# Reading a nanobody interface on a HalOD1 domain

The starting design is a nanobody modelled against a HalOD1 output domain-containing protein from Halomicroarcula marina. Every structure and binding effect here is computed, and none is measured.

Target: MSTTIAHELAAVMGIDPVEMTPLADSVDTDALDALFGTAATDAQFQFTHEGYRVLVTPTGIAIRPPNLD

Starting nanobody: QVQLQESGGGLVQAGGSLRLSCAASGSGIGLASLGWYRQAPGKEREFVAGIPRGGSANYADSVKGRFTISRDNAKNTVYLQMNSLKPEDTAVYYCAVLYVYLYGGKRYFEPGSDYWGQGTQVTVSS

Computed backbone of the complex, before any changes:
Amino acid sequence: MSTTIAHELAAVMGIDPVEMTPLADSVDTDALDALFGTAATDAQFQFTHEGYRVLVTPTGIAIRPPNLD
Amino acid sequence: QVQLQESGGGLVQAGGSLRLSCAASGSGIGLASLGWYRQAPGKEREFVAGIPRGGSANYADSVKGRFTISRDNAKNTVYLQMNSLKPEDTAVYYCAVLYVYLYGGKRYFEPGSDYWGQGTQVTVSS
Repeated sequence: MSTTIAHELAAVMGIDPVEMTPLADSVDTDALDALFGTAATDAQFQFTHEGYRVLVTPTGIAIRPPNLD
Repeated sequence: QVQLQESGGGLVQAGGSLRLSCAASGSGIGLASLGWYRQAPGKEREFVAGIPRGGSANYADSVKGRFTISRDNAKNTVYLQMNSLKPEDTAVYYCAVLYVYLYGGKRYFEPGSDYWGQGTQVTVSS
């Protein structure tokens, strides 16, 4: 889960994933992987990284810009 | 507040070209994905093209090879170069802020609610 998020966010930003600020600076990546990697859940989890709002759900990941208001 | 301003629409003969522009402004708009939808009379609004800040564009199948989306991040402006226009391309074209979704390992764009331009008419005559 966390590797997929990092890779796609870097692509949205137009940078190499190895040059992006580590995802671990914004979220507990081990906990995230455990929650979404091992069992069906209806949980949702949101965090901010590099100014983007990331929403993780059992079906997918949403990447949104910061609040535009 | 987010503002989107389209320009460049008009009347053109089939086979012709037009270039649409969308100037976007607002706090945080530089991080947003931007793109174009169109709506022909009596039809639902449909995706045309989208581009994230990083520049990796997605296109609807009906426009691939004919339309090119680009963006100038310094000006927060997106462009749609439309070549080899067909009467079927006749529609009102809308600029939009796009949200990125990952589902099944693939990227999709969806419009953000309430962040539409007013639209610009493109009419392609035969």

Numbering runs sequentially along each chain, without an antibody scheme.

The binder's CDR3 lies along a target strand, where Val100 and Leu102 form backbone hydrogen bonds with the target's Ile63 and Ile61. These two binder residues also touch a target helix, at Val12 and Glu8 respectively, and the binder's Arg107 makes a salt bridge with Glu8. CDR2 meets the same helix at Val12, while CDR1 rests against the target's Tyr52, Pro65 and Pro66. The binder's Val2, Val97 and Tyr115 gather around the target's Leu68.

Each trial edits the template, meaning the best binder so far.

## 1. Positions 27, 31 and 53

Do p.Ser27Asp, p.Leu31Phe and p.Arg53Tyr together enhance binding? No, predicted binding falls sharply, and the template stays.

The binder's Leu31 packs against the target's Tyr52 and Pro66, whereas its Ser27 and Arg53 only graze the target. Two new aromatic rings might crowd the interface, but the variant has no reliable pose in which to check.

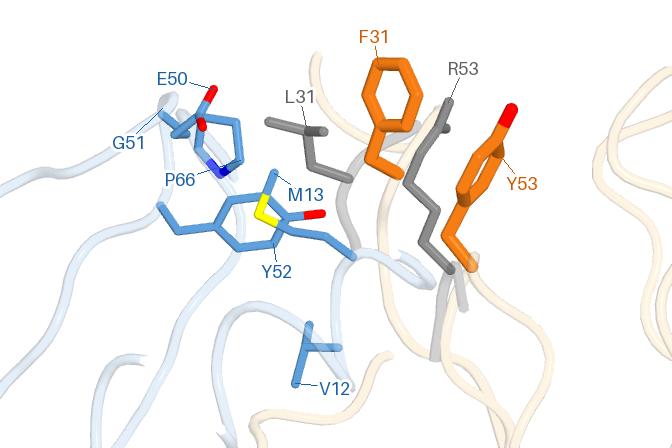
The p.Leu31Phe and p.Arg53Tyr edits near the target's Val12, Met13, Tyr52 and Pro66, with old side chains gray, new ones orange and target residues blue. Each close-up shows one of several predicted models, with close polar atoms joined by dashes; the text counts only contacts that most of the models share.

## 2. Position 28

Is p.Gly28Asn worse at binding than the template? No, it is predicted to be better, and it becomes the template.

In CDR1, glycine merely brushes the target's Leu68. Asparagine packs against the target's Pro66 and hydrogen-bonds to the backbone of Asn67. A short amide plausibly suits this loop because it offers both a little surface and a partner for exposed backbone.

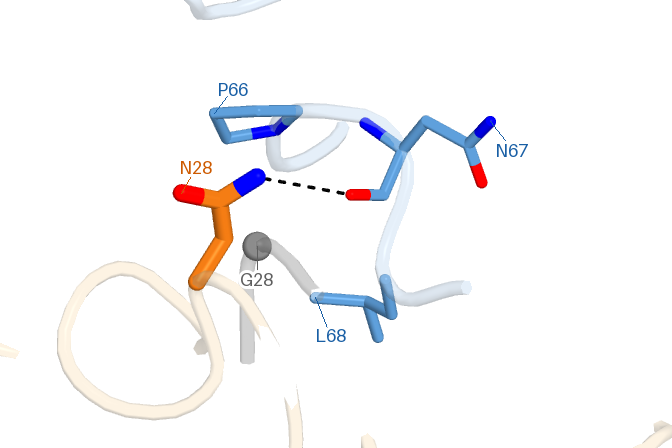
The p.Gly28Asn edit beside the target's Pro66, Asn67 and Leu68.

## 3. Positions 27, 101 and 107

Can we say that p.Ser27Thr, p.Tyr101Phe and p.Arg107Ile outperform the template? We cannot; they are predicted to underperform badly and are dropped.

No dependable pose emerges. The binder's Ser27 hardly touches the target, and its Tyr101 rests on the target's Ala62. Isoleucine cannot reproduce Arg107's salt bridge to the target's Glu8, making that edit a suspect, though it is not isolated.

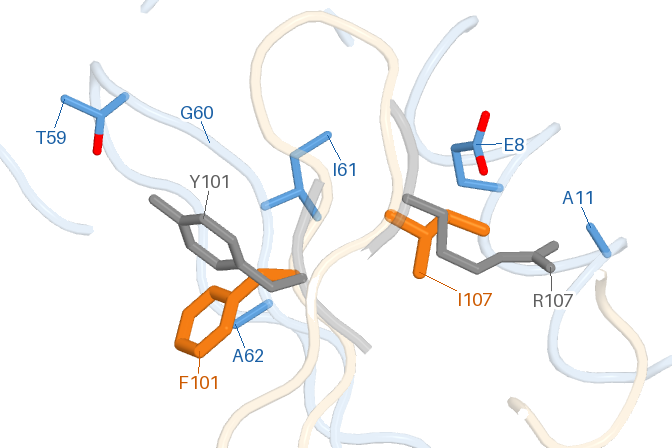
The p.Tyr101Phe and p.Arg107Ile edits with the target's Glu8, Ala11 and Ala62.

## 4. Positions 99, 102 and 103

As we choose what to keep, should p.Tyr99Phe, p.Leu102Trp and p.Tyr103Phe bind worse than the template? Yes, the prediction is worse, so we leave them.

Without its hydroxyl, binder residue 99 still packs but loses the template's hydrogen bond to the target's Arg64. Trp102 keeps leucine's contacts and reaches the target's Thr4, while Phe103 stays on Thr59. The binder's Tyr115 also loses a hydrogen bond to the target's Asp69. Added bulk apparently fails to compensate.

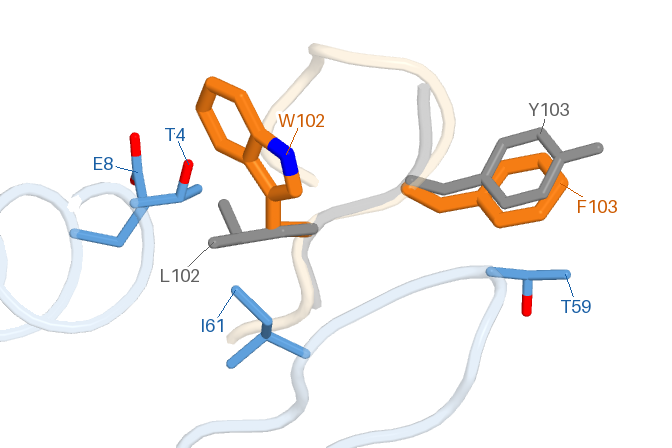
The p.Leu102Trp and p.Tyr103Phe edits against the target's Thr4, Glu8, Thr59 and Ile61.

## 5. Positions 52, 99 and 102

Do p.Pro52Ser, p.Tyr99Val and p.Leu102His leave binding intact? No, they impair predicted binding and are discarded.

The binder's Ser52 touches the target's Val12, as proline does. Val99 gives up the hydrogen bond to the target's Arg64 and the packing on Pro65. His102 reaches the target's Thr4 and hydrogen-bonds to Glu8, but keeps only the backbone bond with Ile61. Lost nonpolar packing may outweigh the polar gain.

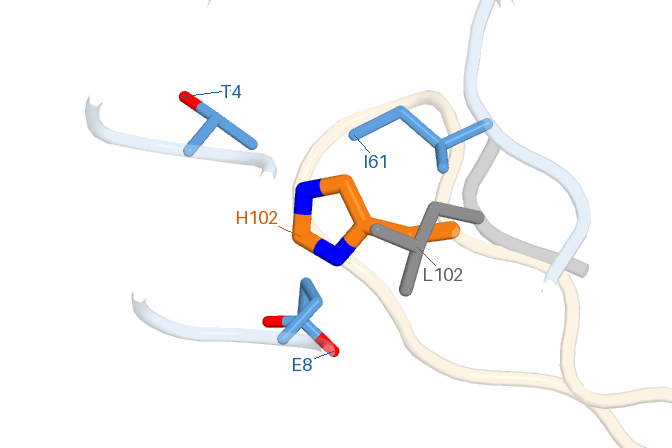
The p.Leu102His edit among the target's Thr4, Glu8 and Ile61.

## 6. Position 101

Is p.Tyr101Trp worth synthesizing for tighter binding? Probably not; predicted binding looks unchanged, and the template stands.

Tyrosine covers the target's Ala62, and the larger indole spreads over Gly60 and Ile61 too. Touching more of this strand brings no evident benefit.

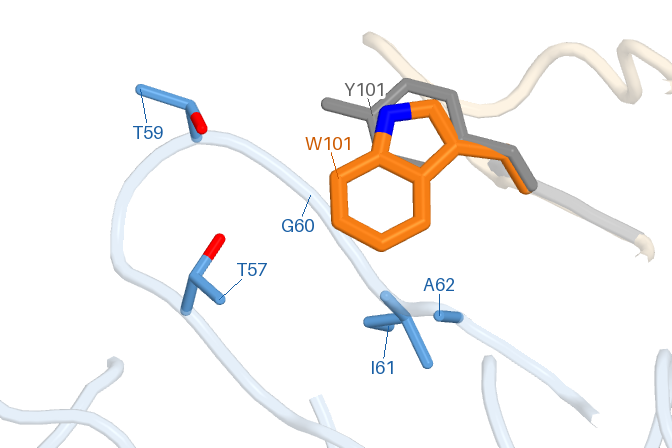
The p.Tyr101Trp edit over the target's Gly60, Ile61 and Ala62.

## 7. Position 101

Does p.Tyr101Phe enhance binding? No, predicted binding is essentially unaltered, so tyrosine stays.

Either ring packs on the target's Ala62, suggesting that the hydroxyl contributes little in this template. This edit alone therefore seems unlikely to explain trial 3.

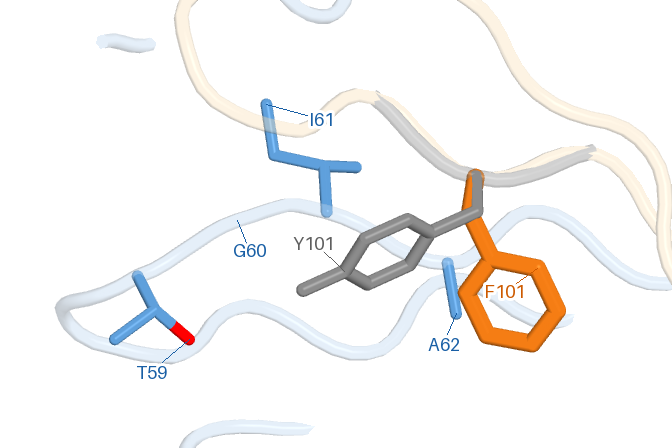
The p.Tyr101Phe edit beside the target's Thr59, Gly60, Ile61 and Ala62.

## 8. Positions 53, 99 and 102

Is a variant with p.Arg53Thr, p.Tyr99Val and p.Leu102Gly worse than the template? Yes, far worse by prediction, and it is set aside.

All three edits shorten side chains that touch the target: Arg53 at its Met13, Tyr99 at its Arg64 and Pro65, and Leu102 at its Glu8 and Ile61. Glycine may also loosen the strand pairing, but no trustworthy pose is available to show it.

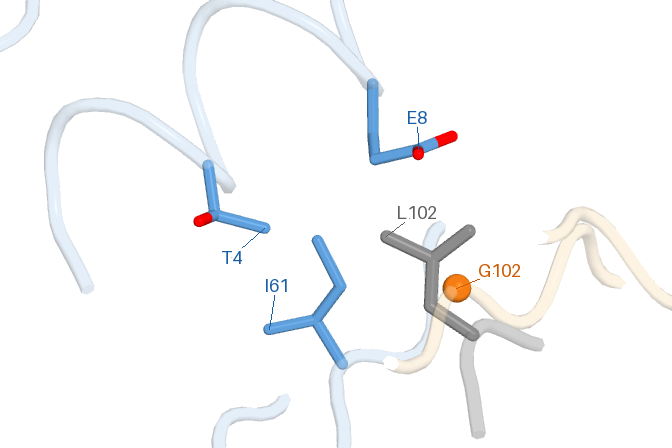
The p.Leu102Gly edit near the target's Thr4, Glu8 and Ile61.

## 9. Positions 32, 54 and 102

Is it fair to say that p.Ala32Leu, p.Gly54Thr and p.Leu102Tyr beat the template? No, they are predicted to fall far short and go no further.

Here every side chain grows. The binder's Ala32 lies against the target's Pro65, Gly54 bonds to the target's Val12 backbone, and Leu102 sits between the target's helix and strand. Crowding is conceivable at each site, though the model settles on no convincing pose.

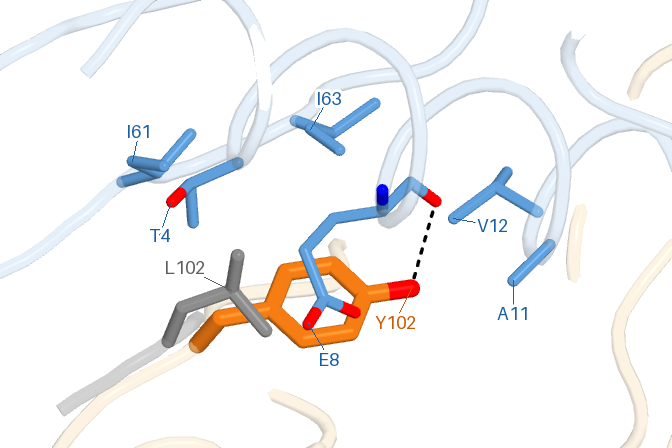
The p.Leu102Tyr edit with the target's Glu8, Val12, Ile61 and Ile63.

## 10. Positions 28, 54 and 99

Should we expect p.Asn28Ser, p.Gly54Ser and p.Tyr99Phe to bind worse than the template? Yes, worse in the model, so none is kept.

Ser28 only skims the target, losing asparagine's packing on Pro66 and bond to Asn67. Phe99 again lacks the bond to the target's Arg64. CDR2 trades contacts with the target's Val12 for hydrogen bonds from Ser54 to the target's Ala11 and from Arg53 to its Met13. The losses at 28 and 99 plausibly dominate.

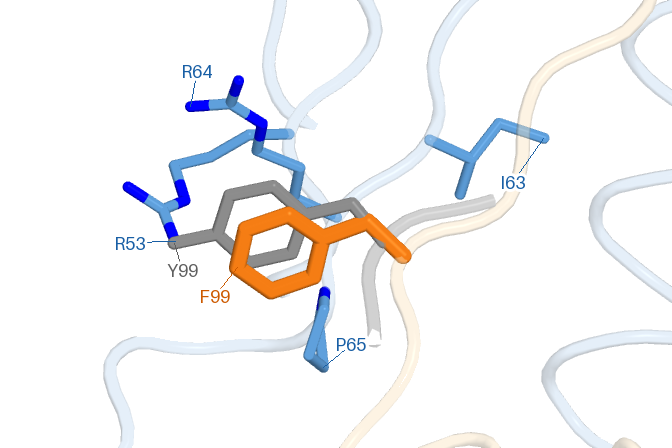
The p.Tyr99Phe edit beside the target's Ile63, Arg64 and Pro65.

## 11. Position 107

Does p.Arg107Pro leave binding intact? No, it weakens predicted binding, and arginine is retained.

The salt bridge to the target's Glu8 disappears, and proline finds no lasting contact. The binder's Tyr101 picks up the target's Thr59 and Gly60 without rescuing the design. Together with trial 3, this suggests that the charge pair matters, although proline may also distort the loop.

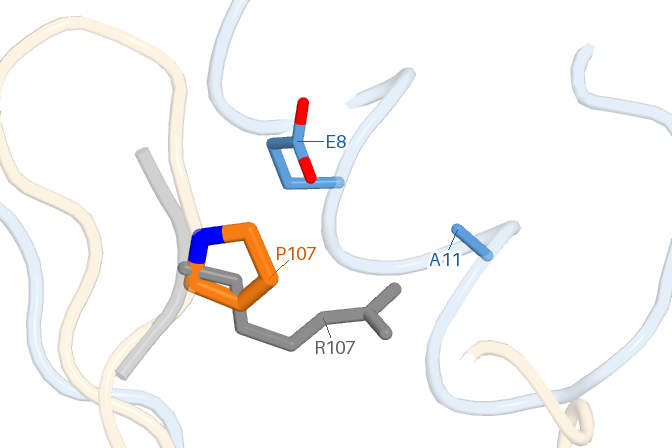
The p.Arg107Pro edit near the target's Glu8 and Ala11.

## 12. Positions 27, 31 and 52

Is the combination of p.Ser27His, p.Leu31Arg and p.Pro52Ile worth making? Likely yes; predicted binding improves, and this becomes the template.

His27 packs on the target's Leu68 and Asp69, which serine barely reaches. Arg31 keeps leucine's backbone bond to the target's Tyr52, packs on Tyr52 and Pro66, and adds a hydrogen bond to the Glu50 backbone. Arginine suits such a site, with a nonpolar stem and a polar tip.

The binder's Ile52 covers the target's Ala11 as well as Val12, and CDR2's backbone bonding shifts from Val12 to Ala11. All three edits add contacts, so the credit cannot be divided.

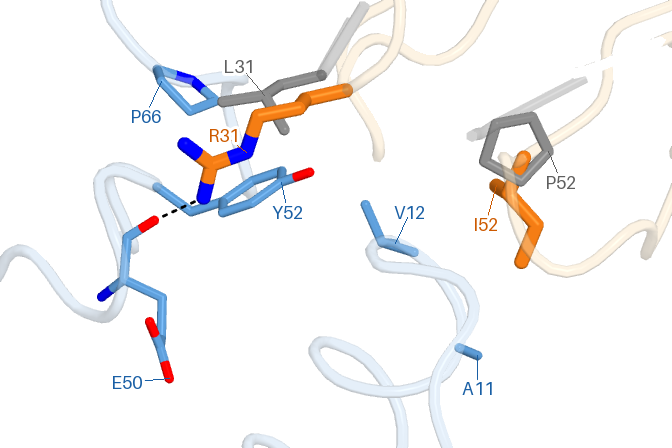
The p.Leu31Arg and p.Pro52Ile edits with the target's Ala11, Val12, Glu50, Tyr52 and Pro66.

## 13. Position 28

Does p.Asn28Ile enhance binding? No, it reduces predicted binding, and asparagine stays.

Isoleucine packs on the target's Pro66 and Leu68 but cannot hydrogen-bond to the Asn67 backbone. The binder's His27 also loses touch with Leu68. Nonpolar surface seems a poor substitute for the amide.

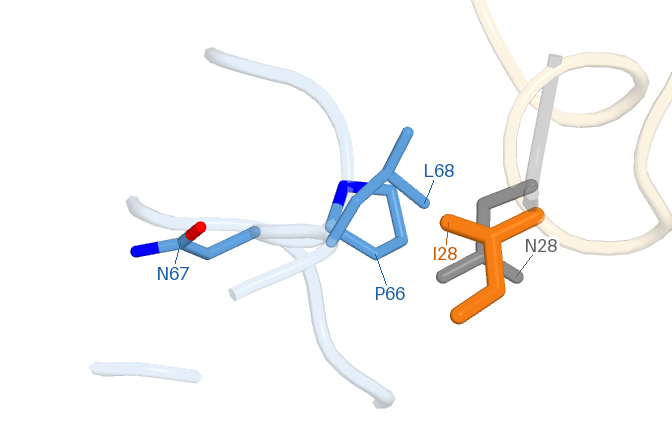
The p.Asn28Ile edit against the target's Pro66, Asn67 and Leu68.

## 14. Position 104

Is p.Gly104Arg worse than the template? No, the predictions are comparable, and the template is unchanged.

Glycine and arginine alike scarcely touch the target's Thr59, so the added charge appears to find no partner.

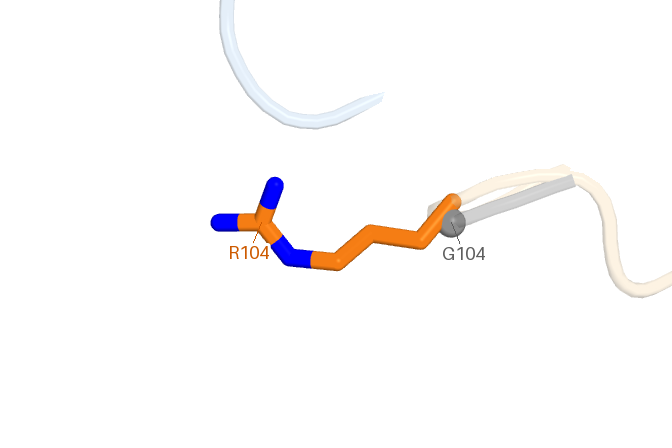
The p.Gly104Arg edit, with no target residue close enough to draw.

## 15. Positions 54, 99 and 101

Can we say that p.Gly54Ser, p.Tyr99Glu and p.Tyr101Ile outperform the template? We can, as a prediction, and all three are carried forward.

In the outgoing template, Tyr99 only packs on the target's Arg64 and Pro65. Glu99 gives up Pro65 but forms a salt bridge with Arg64, an attractive explanation that is not tested alone. Ser54 adds packing and another hydrogen bond at the target's Ala11, while Ile101 takes over on Ala62. The binder's Val97 replaces its Ala32 against the target's Pro65.

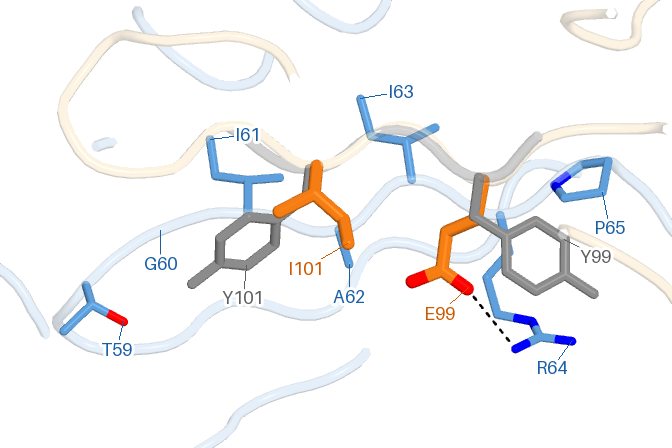
The p.Tyr99Glu and p.Tyr101Ile edits along the target's Ala62, Arg64 and Pro65.

## 16. Position 54

Should the reversion p.Ser54Gly bind worse than the template? No, it is expected to bind about the same, and serine remains.

Glycine keeps the backbone bond to the target's Ala11 but loses serine's extra contacts, while the binder's Arg53 gains packing on the target's Gly14. The previous gain therefore probably comes from position 99, 101 or both.

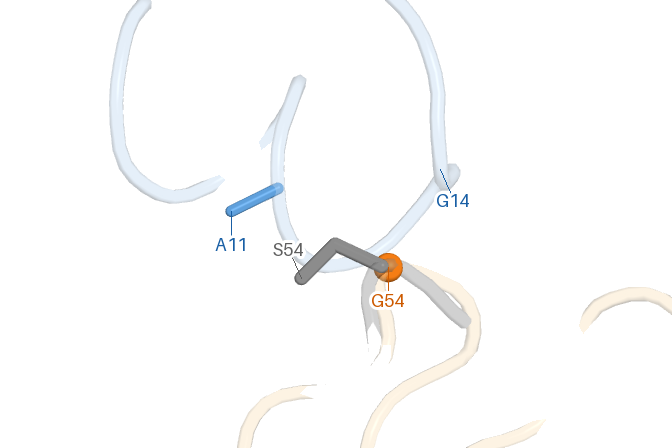
The p.Ser54Gly edit near the target's Ala11 and Gly14.

## 17. Position 103

Does p.Tyr103Phe leave binding intact? Yes, predicted binding is essentially untouched, and we keep the template.

Both rings rest on the target's Thr59, so the hydroxyl looks dispensable. That casts suspicion on the other two edits of trial 4.

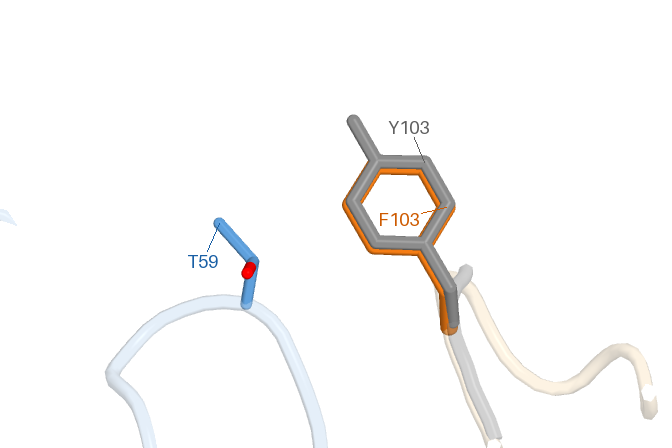
The p.Tyr103Phe edit against the target's Thr59.

## 18. Position 106

Is p.Lys106Arg worth synthesizing? Probably not; computed binding is much the same, so lysine stays.

Neither side chain holds a persistent contact with the target, leaving this exchange of positive residues little to act on.

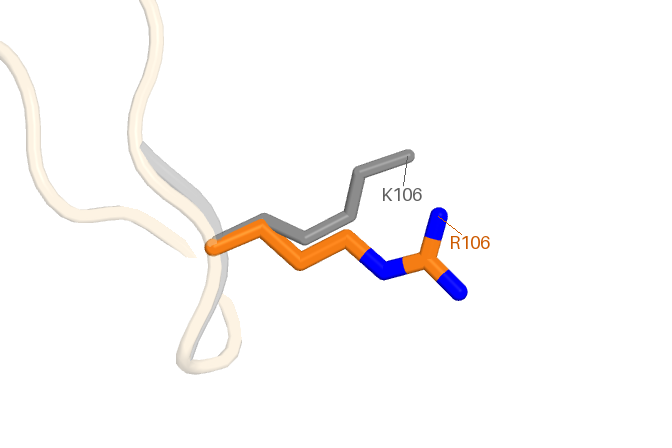
The p.Lys106Arg edit, with no target residue near enough to show.

## 19. Positions 28, 101 and 112

Do p.Asn28Phe, p.Ile101Lys and p.Gly112Pro enhance binding? No, predicted binding drops steeply, and the template holds.

Phe28 still meets the target's Pro66 but forfeits the bond to Asn67, and the binder's His27 loses the target's Leu68 and Asp69. Lys101 still packs on the target's Ala62, though it may bring positive charge near Arg64. Pro112 loses glycine's faint contact with the target's Arg64 and Pro65 and could constrain CDR3. The contacts cannot apportion so large a loss.

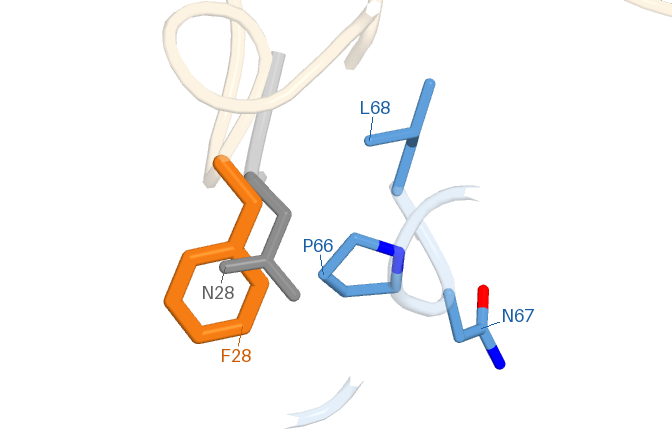
The p.Asn28Phe edit beside the target's Pro66, Asn67 and Leu68.

## What this target wants

The best design comes from trial 15 and carries p.Ser27His, p.Gly28Asn, p.Leu31Arg, p.Pro52Ile, p.Gly54Ser, p.Tyr99Glu and p.Tyr101Ile. Its interface is modelled with confidence, and its predicted binding is far better than the starting design's.

Final nanobody: QVQLQESGGGLVQAGGSLRLSCAASGHNIGRASLGWYRQAPGKEREFVAGIIRSGSANYADSVKGRFTISRDNAKNTVYLQMNSLKPEDTAVYYCAVLEVILYGGKRYFEPGSDYWGQGTQVTVSS

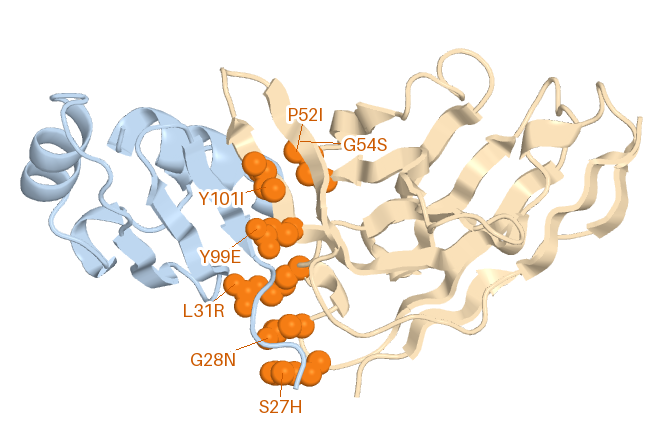
The whole final complex, with the target pale blue, the binder pale orange and side chains that differ from the start as orange spheres.

The predictions favor a CDR3 paired with the target's strand through nonpolar Val100 and Leu102, with complementary charges nearby: Arg107 for the target's Glu8 and, less certainly, Glu99 for its Arg64. In CDR1 they favor the small amide of Asn28, bonded to the target's backbone. His27, the long Arg31 and the nonpolar Ile52 of CDR2 are supported as a group.

There is more freedom elsewhere in the binder. Position 101 accepts several aromatic or nonpolar side chains, 103 either tyrosine or phenylalanine, and 54 glycine or serine, while the edits at 104 and 106 make little difference.

The predictions argue against removing Arg107's charge, trading Asn28 for a nonpolar residue, or leaving position 99 without a polar partner for the target's Arg64. They also counsel against replacing Leu102, since every variant that does so fares worse, though always alongside other edits.